Client: What is the target, and where does the antibody sit?

Consultant: It is an AraC-family transcriptional regulator from Conexibacter, possibly just one domain. The antibody covers several helices and an arginine-bearing loop between two of them.

Client: Here is the target: MQRPDTVHTRTQLYARAIEIVEREHGTQIEIDAVAARLTTSRRQLQRAFTEIGRTTFRRHLTAVRMANAARLLTDPSLTVGAVARRVGYSQQAQFAKSFRAHFGSLPSEYRRERIVVAVR

And the starting Fv, numbered sequentially along each chain: VH: QVQLVQSGAEVKKPGASVKLSCKASGFTITDYWISWVRQAPGQGLEWMGEIAISYDIINYAQKFQGRVTITADTSTSTAYMELSSLRSEDTAVYYCARAPIPTDDQPDPPLKLIFDSWGQGTLVTVSS VL: DIQMTQSPSSLSASVGDKVTITCHASQGLIGAVAWYQQKPGKAPKPLIYAASKLESGVPSRFSGGGSGADYTLTISSLQPEDFATYYCQQLLMTPLTFGQGTKVEIK

The two are predicted to dock like this:
């Protein structure tokens, strides 16, 4: 059983952490660095993601990267490799694998479907 | 077969307490969040709180903080919700529902974040 | 708390119509959105998770979409069994708030 002030603090911690991830997902962001910036421990930050967000830091980061990748793929001036790098993947193959797992299609297939609909 | 079977309807007077049960079968209850959601007559769904037994975590909606107590008993695979200081506004159907707890660090594919199984609901009537 | 506002609150439609229900969140959700169908006297039935992924056994005429703070549920060709109330839910952070519901009625 958690005390009310502890739950409130974790909610604020989680909210601040997801704001950092939203801004910085294109970098090699790590939970230890985020915890340090929020003046907390890795353990406390992991608990905030579990207790408030029902997720983990890694899962949340991947979700943010995939959502932003999907948005960037609607820009035909960006190559798939460029999108991958912008959302924090150093390897295009790993990006494509994660994207397909997340959305059910490869980045190039996803883009093709969106461009066709837009031209119509 | 995944099931959540809830206790029967209750009639209570204002000021009383009610404790509802939600028995899980066909899955391991400690692998899931168990949430409680209520619905007043003709109204929408209202999330009340949840428990994750394996993490020893309980969250309450602020509206119910201090009146609601959520517990579970792993030996009987049963979650409970107790609501105290009942008022006529607490007349509602009370549901339990489950959602998966992430049990590995593989972030792909995305978490299945949804209440994927619901109990049949328990009507609680509070009348003077 | 994240507010979830559904639109419209109710609608009347005929069998075969395309129906679109929208859900607006008070902040971005990165796709942490679920949709449910509820018929009178029954528990909600899960339809869509992760904004766009169909639950097992849900007919393909149902689809979900959207991003950021705005999400949609679409029924491409309404069937008699689809007259029900539909709810969105955010699962980004607790409390796991629901929209107020959209009742789909026979015209």
């Amino acid at each position: 059983m958690q005390r009310p002030d502890t739950v409130h603090t974790r909610t604020q911690l989680y909210a601040r952490a997801i704001e950092i991830v939203e801004r910085e997902h294109g970098t090699q962001i790590e939970i230890d660095a985020v915890a340090a910036r929020l003046t907390t421990s890795r353990r406390q930050l992991q608990r905030a993601f579990t207790e408030i967000g029902r997720t983990t830091f890694r899962r949340h980061l991947t979700a943010v990267r995939m959502a932003n990748a999907a948005r960037l793929l609607t820009d035909p001036s960006l190559t798939v490799g460029a999108v991958a790098r912008r959302v924090g993947y150093s390897q295009q193959a790993q990006f494509a694998k994660s994207f397909r797992a997340h959305f059910g299609s490869l980045p190039s297939e996803y883009r093709r479907e969106r461009i066709v609909v837009a031209v119509r | 077969q995944v099931q959540l079977v809830q206790s029967g309807a209750e009639v209570k007077k204002p000021g009383a307490s009610v404790k509802l049960s939600c028995k899980a079968s066909g899955f391991t209850i400690t692998d899931y969040w168990i949430s409680w959601v209520r619905q007043a007559p003709g109204q929408g769904l209202e999330w009340m709180g949840e428990i994750a037994i394996s993490y020893d975590i309980i969250n309450y909606a602020q509206k119910f903080q201090g009146r609601v107590t959520i517990t579970a008993d792993t030996s009987t695979s049963t979650a409970y919700m107790e609501l105290s200081s009942l008022r006529s506004e607490d007349t509602a159907v009370y549901y339990c529902a489950r959602a998966p707890i992430p049990t590995d660090d593989q972030p792909d594919p995305p978490l299945k974040l949804i209440f994927d199984s619901w109990g049949q609901g328990t009507l609680v009537t509070v009348s003077s | 708390d994240i507010q979830m506002t559904q639109s419209p609150s109710s609608l009347s439609a005929s069998v075969g119509d395309k129906v679109t229900i929208t859900c607006h969140a008070s902040q971005g959700l990165i796709g942490a959105v679920a949709w449910y169908q509820q018929k009178p006297g029954k528990a909600p039935k899960p339809l869509i998770y992760a904004a766009s992924k169909l639950e097992s056994g849900v007919p393909s005429r149902f689809s979900g979409g959207g991003s950021g703070a705005d999400y949609t549920l679409t029924i491409s060709s309404l069937q008699p069994e689809d007259f029900a109330t539909y709810y969105c839910q955010q699962l980004l952070m607790t409390p796991l708030t629901f929209g107020q519901g959209t009742k789909v009625e026979i015209k």

How certain are your answers?

Consultant: All structures and outcomes are a model's predictions, plausible but unconfirmed by experiment. Each mutant is compared with the parent, the best design so far, and only improvements carry forward.

Client: What about heavy-chain P110S with light-chain L92H?

Consultant: P110 rests on target H102, and L92's backbone hydrogen-bonds to target Y14. The pair is predicted to be strongly deleterious. No reliable pose emerges; losing proline may loosen CDR-H3, but either mutation could be responsible.

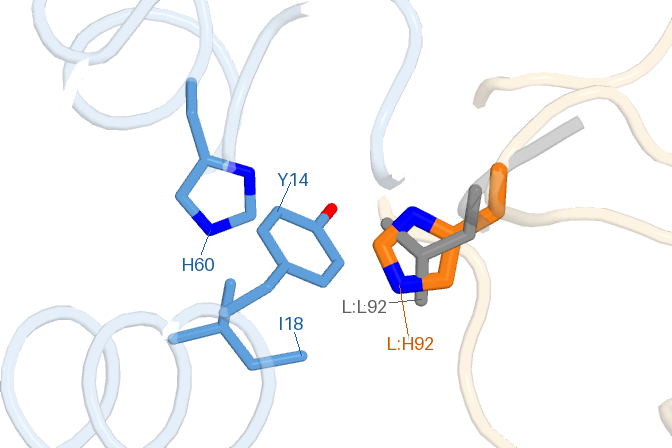
Light-chain L92H near target Y14, I18 and H60, with the old side chain gray, the new one orange and target residues blue. Here and below, any dashes link polar atoms that lie close in one sampled model; only those that persist from model to model count as bonds in the text.

Client: Heavy-chain Q106W and L111E?

Consultant: Q106's backbone bonds to target R59, while L111 lies against target T55 and R59. This mutant is predicted to bind far worse. Its placement is uncertain, so contacts cannot tell us whether the bulky tryptophan or the glutamate fits poorly.

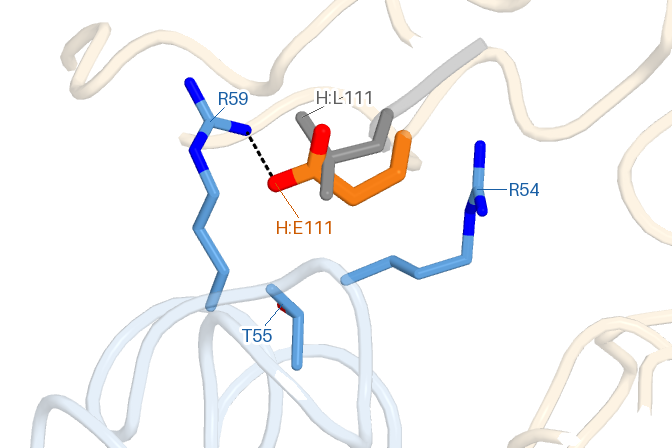
Heavy-chain L111E with target R54, T55 and R59.

Client: Heavy-chain E50K plus A99R?

Consultant: E50 forms a salt bridge with target R54, which A99 only grazes. Predicted binding is much worse, with no dependable pose. Two new positive charges probably repel that arginine.

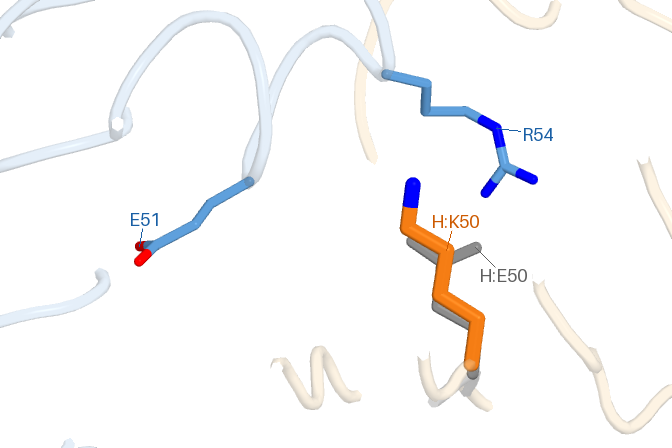
Heavy-chain E50K, overlaid on the parent's pose, with target E51 and R54.

Client: Heavy-chain L111Y with light-chain L96F?

Consultant: L111 touches target T55 and R59, and L96 touches target R54. The prediction is neutral. Y111 keeps T55 and bonds to R54's backbone, and F96 still meets R54. Heavy-chain Q106 and P110 lose contacts, perhaps offsetting the gains.

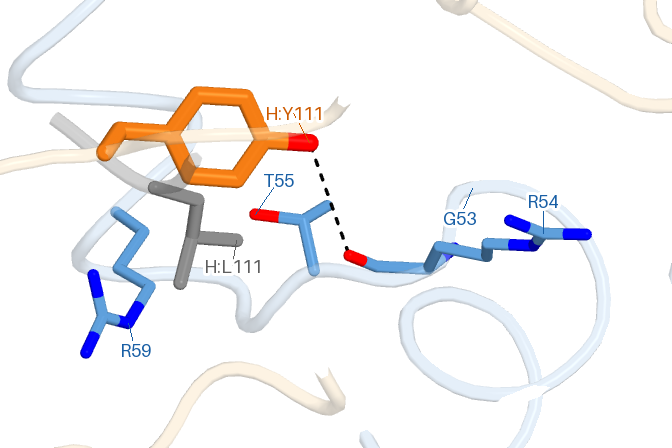
Heavy-chain L111Y with target G53, R54, T55 and R59.

Client: Heavy-chain P107E and P110T?

Consultant: P107 nestles against target R58, R59 and T62, and P110 against target H102. Together they are predicted to be deleterious. T110 hydrogen-bonds to R59 and target A101, but E107 finds no stable partner, and light-chain T94 loses its backbone bond to target I52. The prolines may help shape the loop.

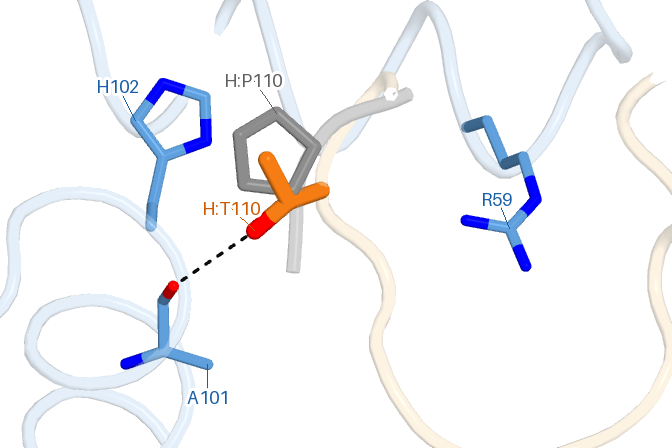
Heavy-chain P110T with target R59, A101 and H102.

Client: Heavy-chain I58L alone?

Consultant: I58 just brushes target M1. The swap is predicted to be neutral. Leucine lies more closely against M1, but a likely mobile chain end offers little grip.

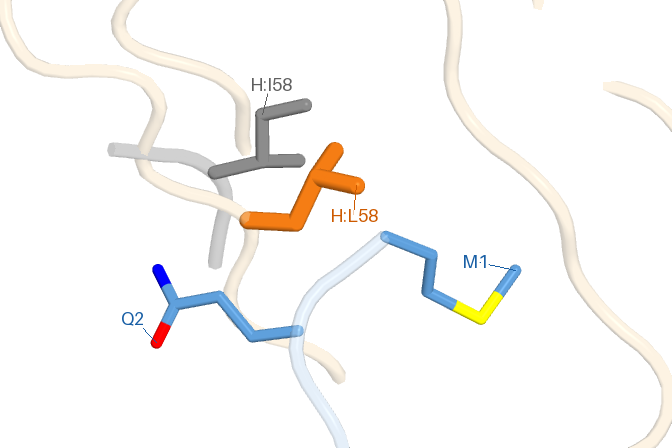
Heavy-chain I58L with target M1 and Q2.

Client: And heavy-chain D108E?

Consultant: D108 hydrogen-bonds to target S98 and touches target A101. Predicted binding hardly changes. Glutamate preserves both contacts, so the extra length appears tolerated.

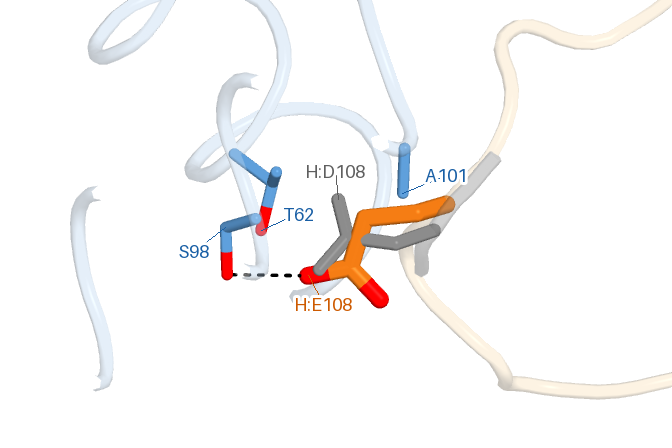
Heavy-chain D108E with target T62, S98 and A101.

Client: Heavy-chain Y55E with L111D?

Consultant: Y55 leans on target T50, and L111 on target T55 and R59. This mutant is predicted to bind better and becomes the parent. D111 hydrogen-bonds to T55 and forms a salt bridge with R59. E55 retains T50, while heavy-chain D56 gains a backbone bond to target R47. Acids plausibly suit this arginine-rich face, though neither mutation is isolated. The earlier L111E result may therefore reflect glutamate's length or the accompanying tryptophan.

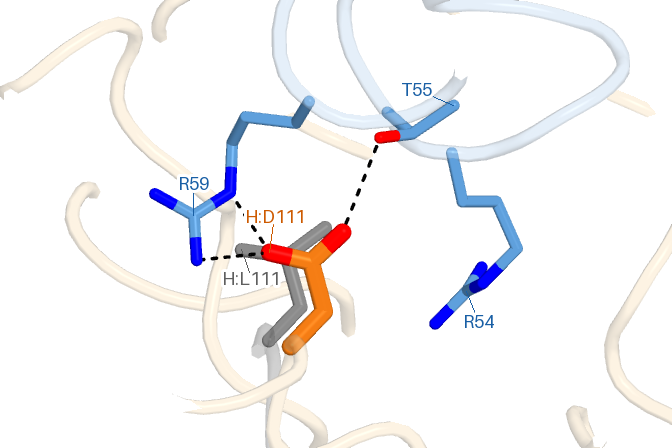
Heavy-chain L111D with target R54, T55 and R59.

Client: Heavy-chain W33E?

Consultant: W33 lies against target R54. Replacing it is predicted to be severely deleterious, leaving no credible pose. The arginine probably needs that broad aromatic surface, which opposite charge cannot replace.

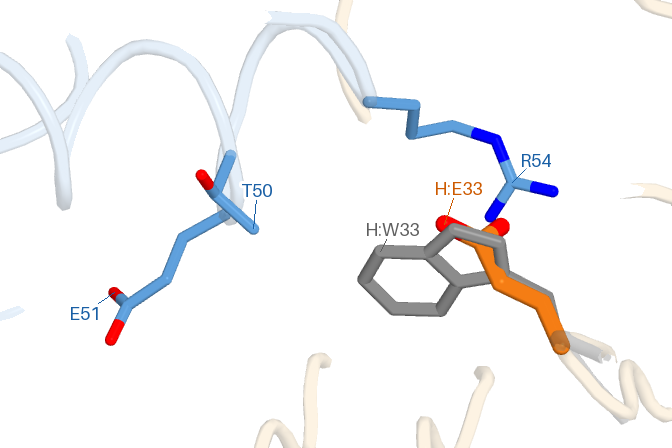
Heavy-chain W33E, overlaid on the parent's pose, with target T50, E51 and R54.

Client: Heavy-chain S35N and I57P?

Consultant: S35 skims target R54, and I57 covers target T50 and E51. The mutant is predicted to bind far worse. N35 remains marginal, P57 keeps only E51, and heavy-chain E55 and D56 lose T50 and target R47 respectively. Proline may distort CDR-H2, although asparagine could contribute.

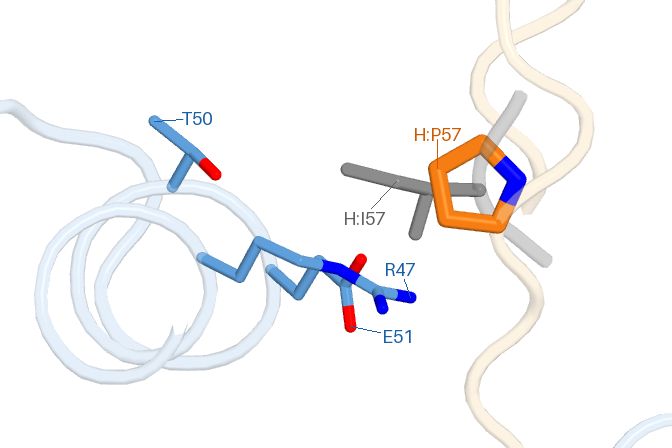
Heavy-chain I57P with target R47, T50 and E51.

Client: Heavy-chain D108Y with F115I?

Consultant: In this parent, D108 only grazes target A101 and H102, and F115 grazes target R54. These are predicted to be neutral. Y108 settles on target R59 and I115 has no lasting contact, suggesting neither original side chain is essential.

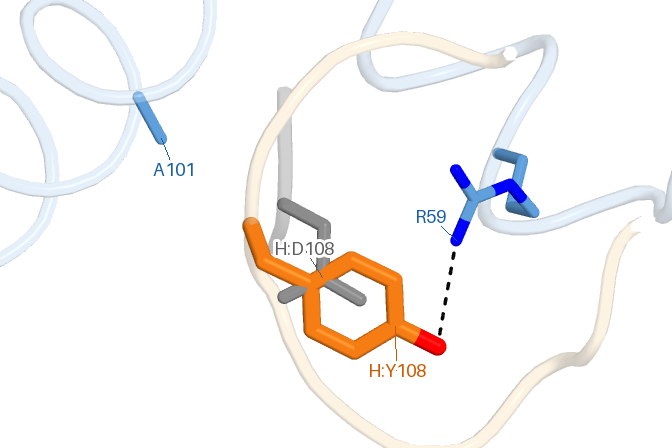
Heavy-chain D108Y with target R59 and A101.

Client: Heavy-chain T103H?

Consultant: T103 bonds to target R59 through its backbone. Binding is predicted to stay about the same. Histidine keeps that bond, which presumably depends little on the side chain.

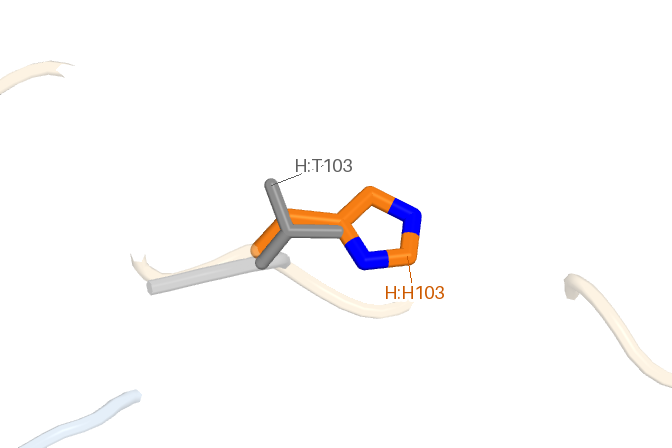
Heavy-chain T103H, with no target residue near enough to draw.

Client: Heavy-chain D105S and light-chain K53R?

Consultant: D105 scarcely reaches target R58, while K53 bonds to target H102's backbone. The predicted effect is neutral. S105 has no steady partner, and R53 reaches the backbones of both H102 and target A101. Either basic residue seems to suit this helix end.

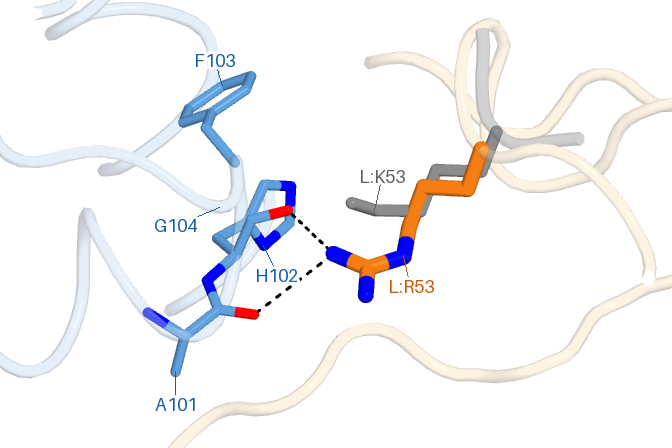
Light-chain K53R with target A101, H102, F103 and G104.

Client: Heavy-chain P102L and D108P?

Consultant: P102 sits against target R54, and D108 brushes target A101 and H102. The pair is predicted to be beneficial, giving a new parent. L102 covers target T55 and R59, while P108 only skims R59, and heavy-chain P110 and D111 lose some contacts. Leucine's nonpolar surface or a stiffer loop might outweigh those losses.

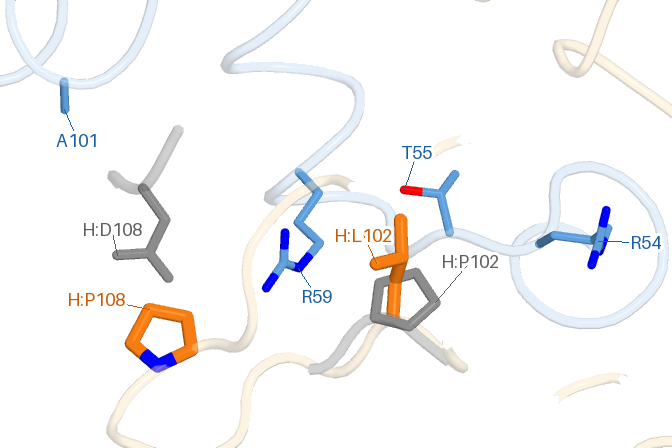
Heavy-chain P102L and D108P with target R54, T55, R59 and A101.

Client: Light-chain L91Y?

Consultant: L91 makes slight contact with target G53 and R54. Tyrosine is predicted to bind better and joins the parent. It remains peripheral itself, but heavy-chain P110 regains target H102, D111 regains its bond to target T55, and L113 meets R54, though E50 loses some packing there. The ring may act indirectly by supporting CDR-H3.

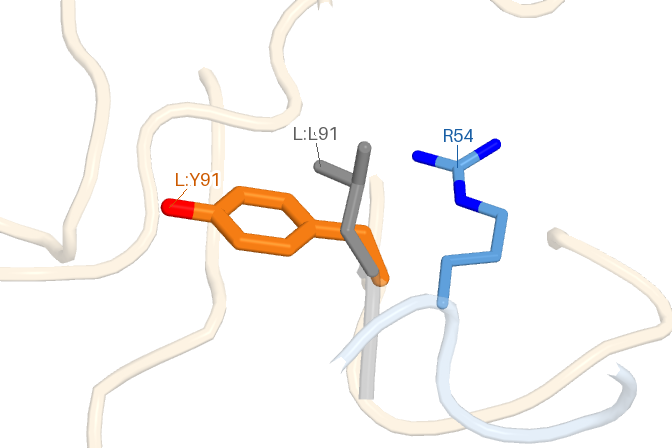
Light-chain L91Y with target R54.

Client: Light-chain L96I?

Consultant: L96 presses on target R54. This mutation is predicted to be neutral. Isoleucine does likewise, although CDR-H2 loses contacts with target R47. As with phenylalanine earlier, hydrophobic character seems to matter more than shape.

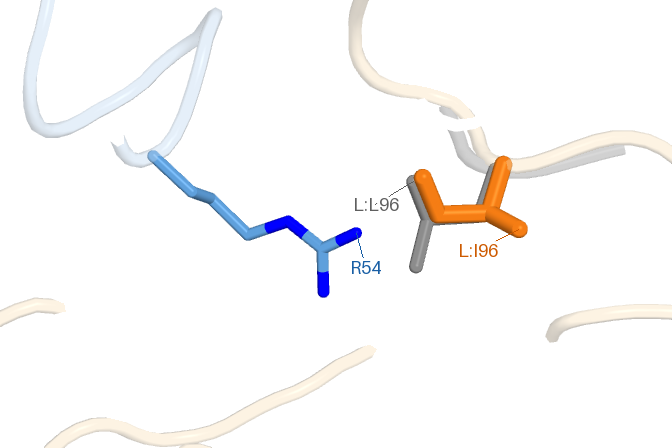
Light-chain L96I with target R54.

Client: Heavy-chain L113E with light-chain T94R?

Consultant: L113 touches target R54, and T94 pairs backbone to backbone with target I52. The combination is predicted to be strongly deleterious. Yet E113 forms a salt bridge with R54, and R94 keeps the backbone bond and packs against I52. Heavy-chain I57 loses target R47, but contacts explain little here. Burying extra charges may cost more than the bridge returns.

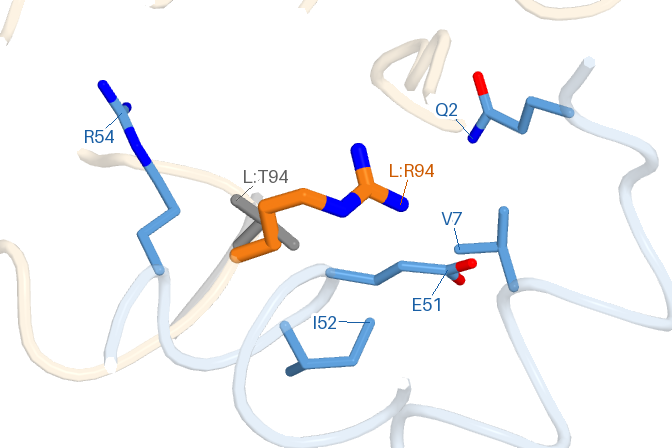
Light-chain T94R with target Q2, V7, E51, I52 and R54.

Client: Which design comes out best?

Consultant: The one carrying heavy-chain Y55E, P102L, D108P and L111D with light-chain L91Y. It is predicted to bind far better than the start, with a confidently modelled interface: VH: QVQLVQSGAEVKKPGASVKLSCKASGFTITDYWISWVRQAPGQGLEWMGEIAISEDIINYAQKFQGRVTITADTSTSTAYMELSSLRSEDTAVYYCARAPILTDDQPPPPDKLIFDSWGQGTLVTVSS VL: DIQMTQSPSSLSASVGDKVTITCHASQGLIGAVAWYQQKPGKAPKPLIYAASKLESGVPSRFSGGGSGADYTLTISSLQPEDFATYYCQQYLMTPLTFGQGTKVEIK

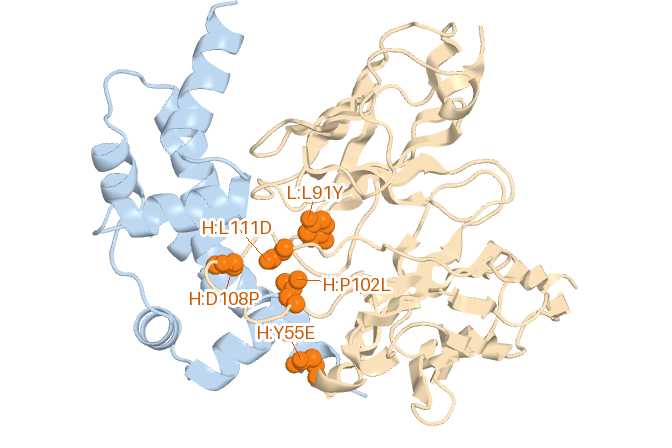
The final complex, with the target pale blue, the binder pale orange and mutated side chains as orange spheres.

Client: So what does this target want?

Consultant: The predictions favor enclosing target R54 with an aromatic at heavy-chain 33, an acid at heavy-chain 50, and hydrophobic residues at heavy-chain 113 and light-chain 96. Target T55 and R59 suit leucine at heavy-chain 102 and aspartate at 111, within a proline-rich CDR-H3 that tyrosine at light-chain 91 may brace.

Around target R47, T50 and E51, they favor glutamate at heavy-chain 55 and isoleucine at 57. Light-chain L92 and T94 supply backbone bonds to target Y14 and I52, and light-chain 53 accepts lysine or arginine beside target H102.

They disfavor trading heavy-chain W33 for an acid. From paired mutations, they also caution against adding charges around target R54, putting proline at heavy-chain 57, and removing heavy-chain P107 or P110.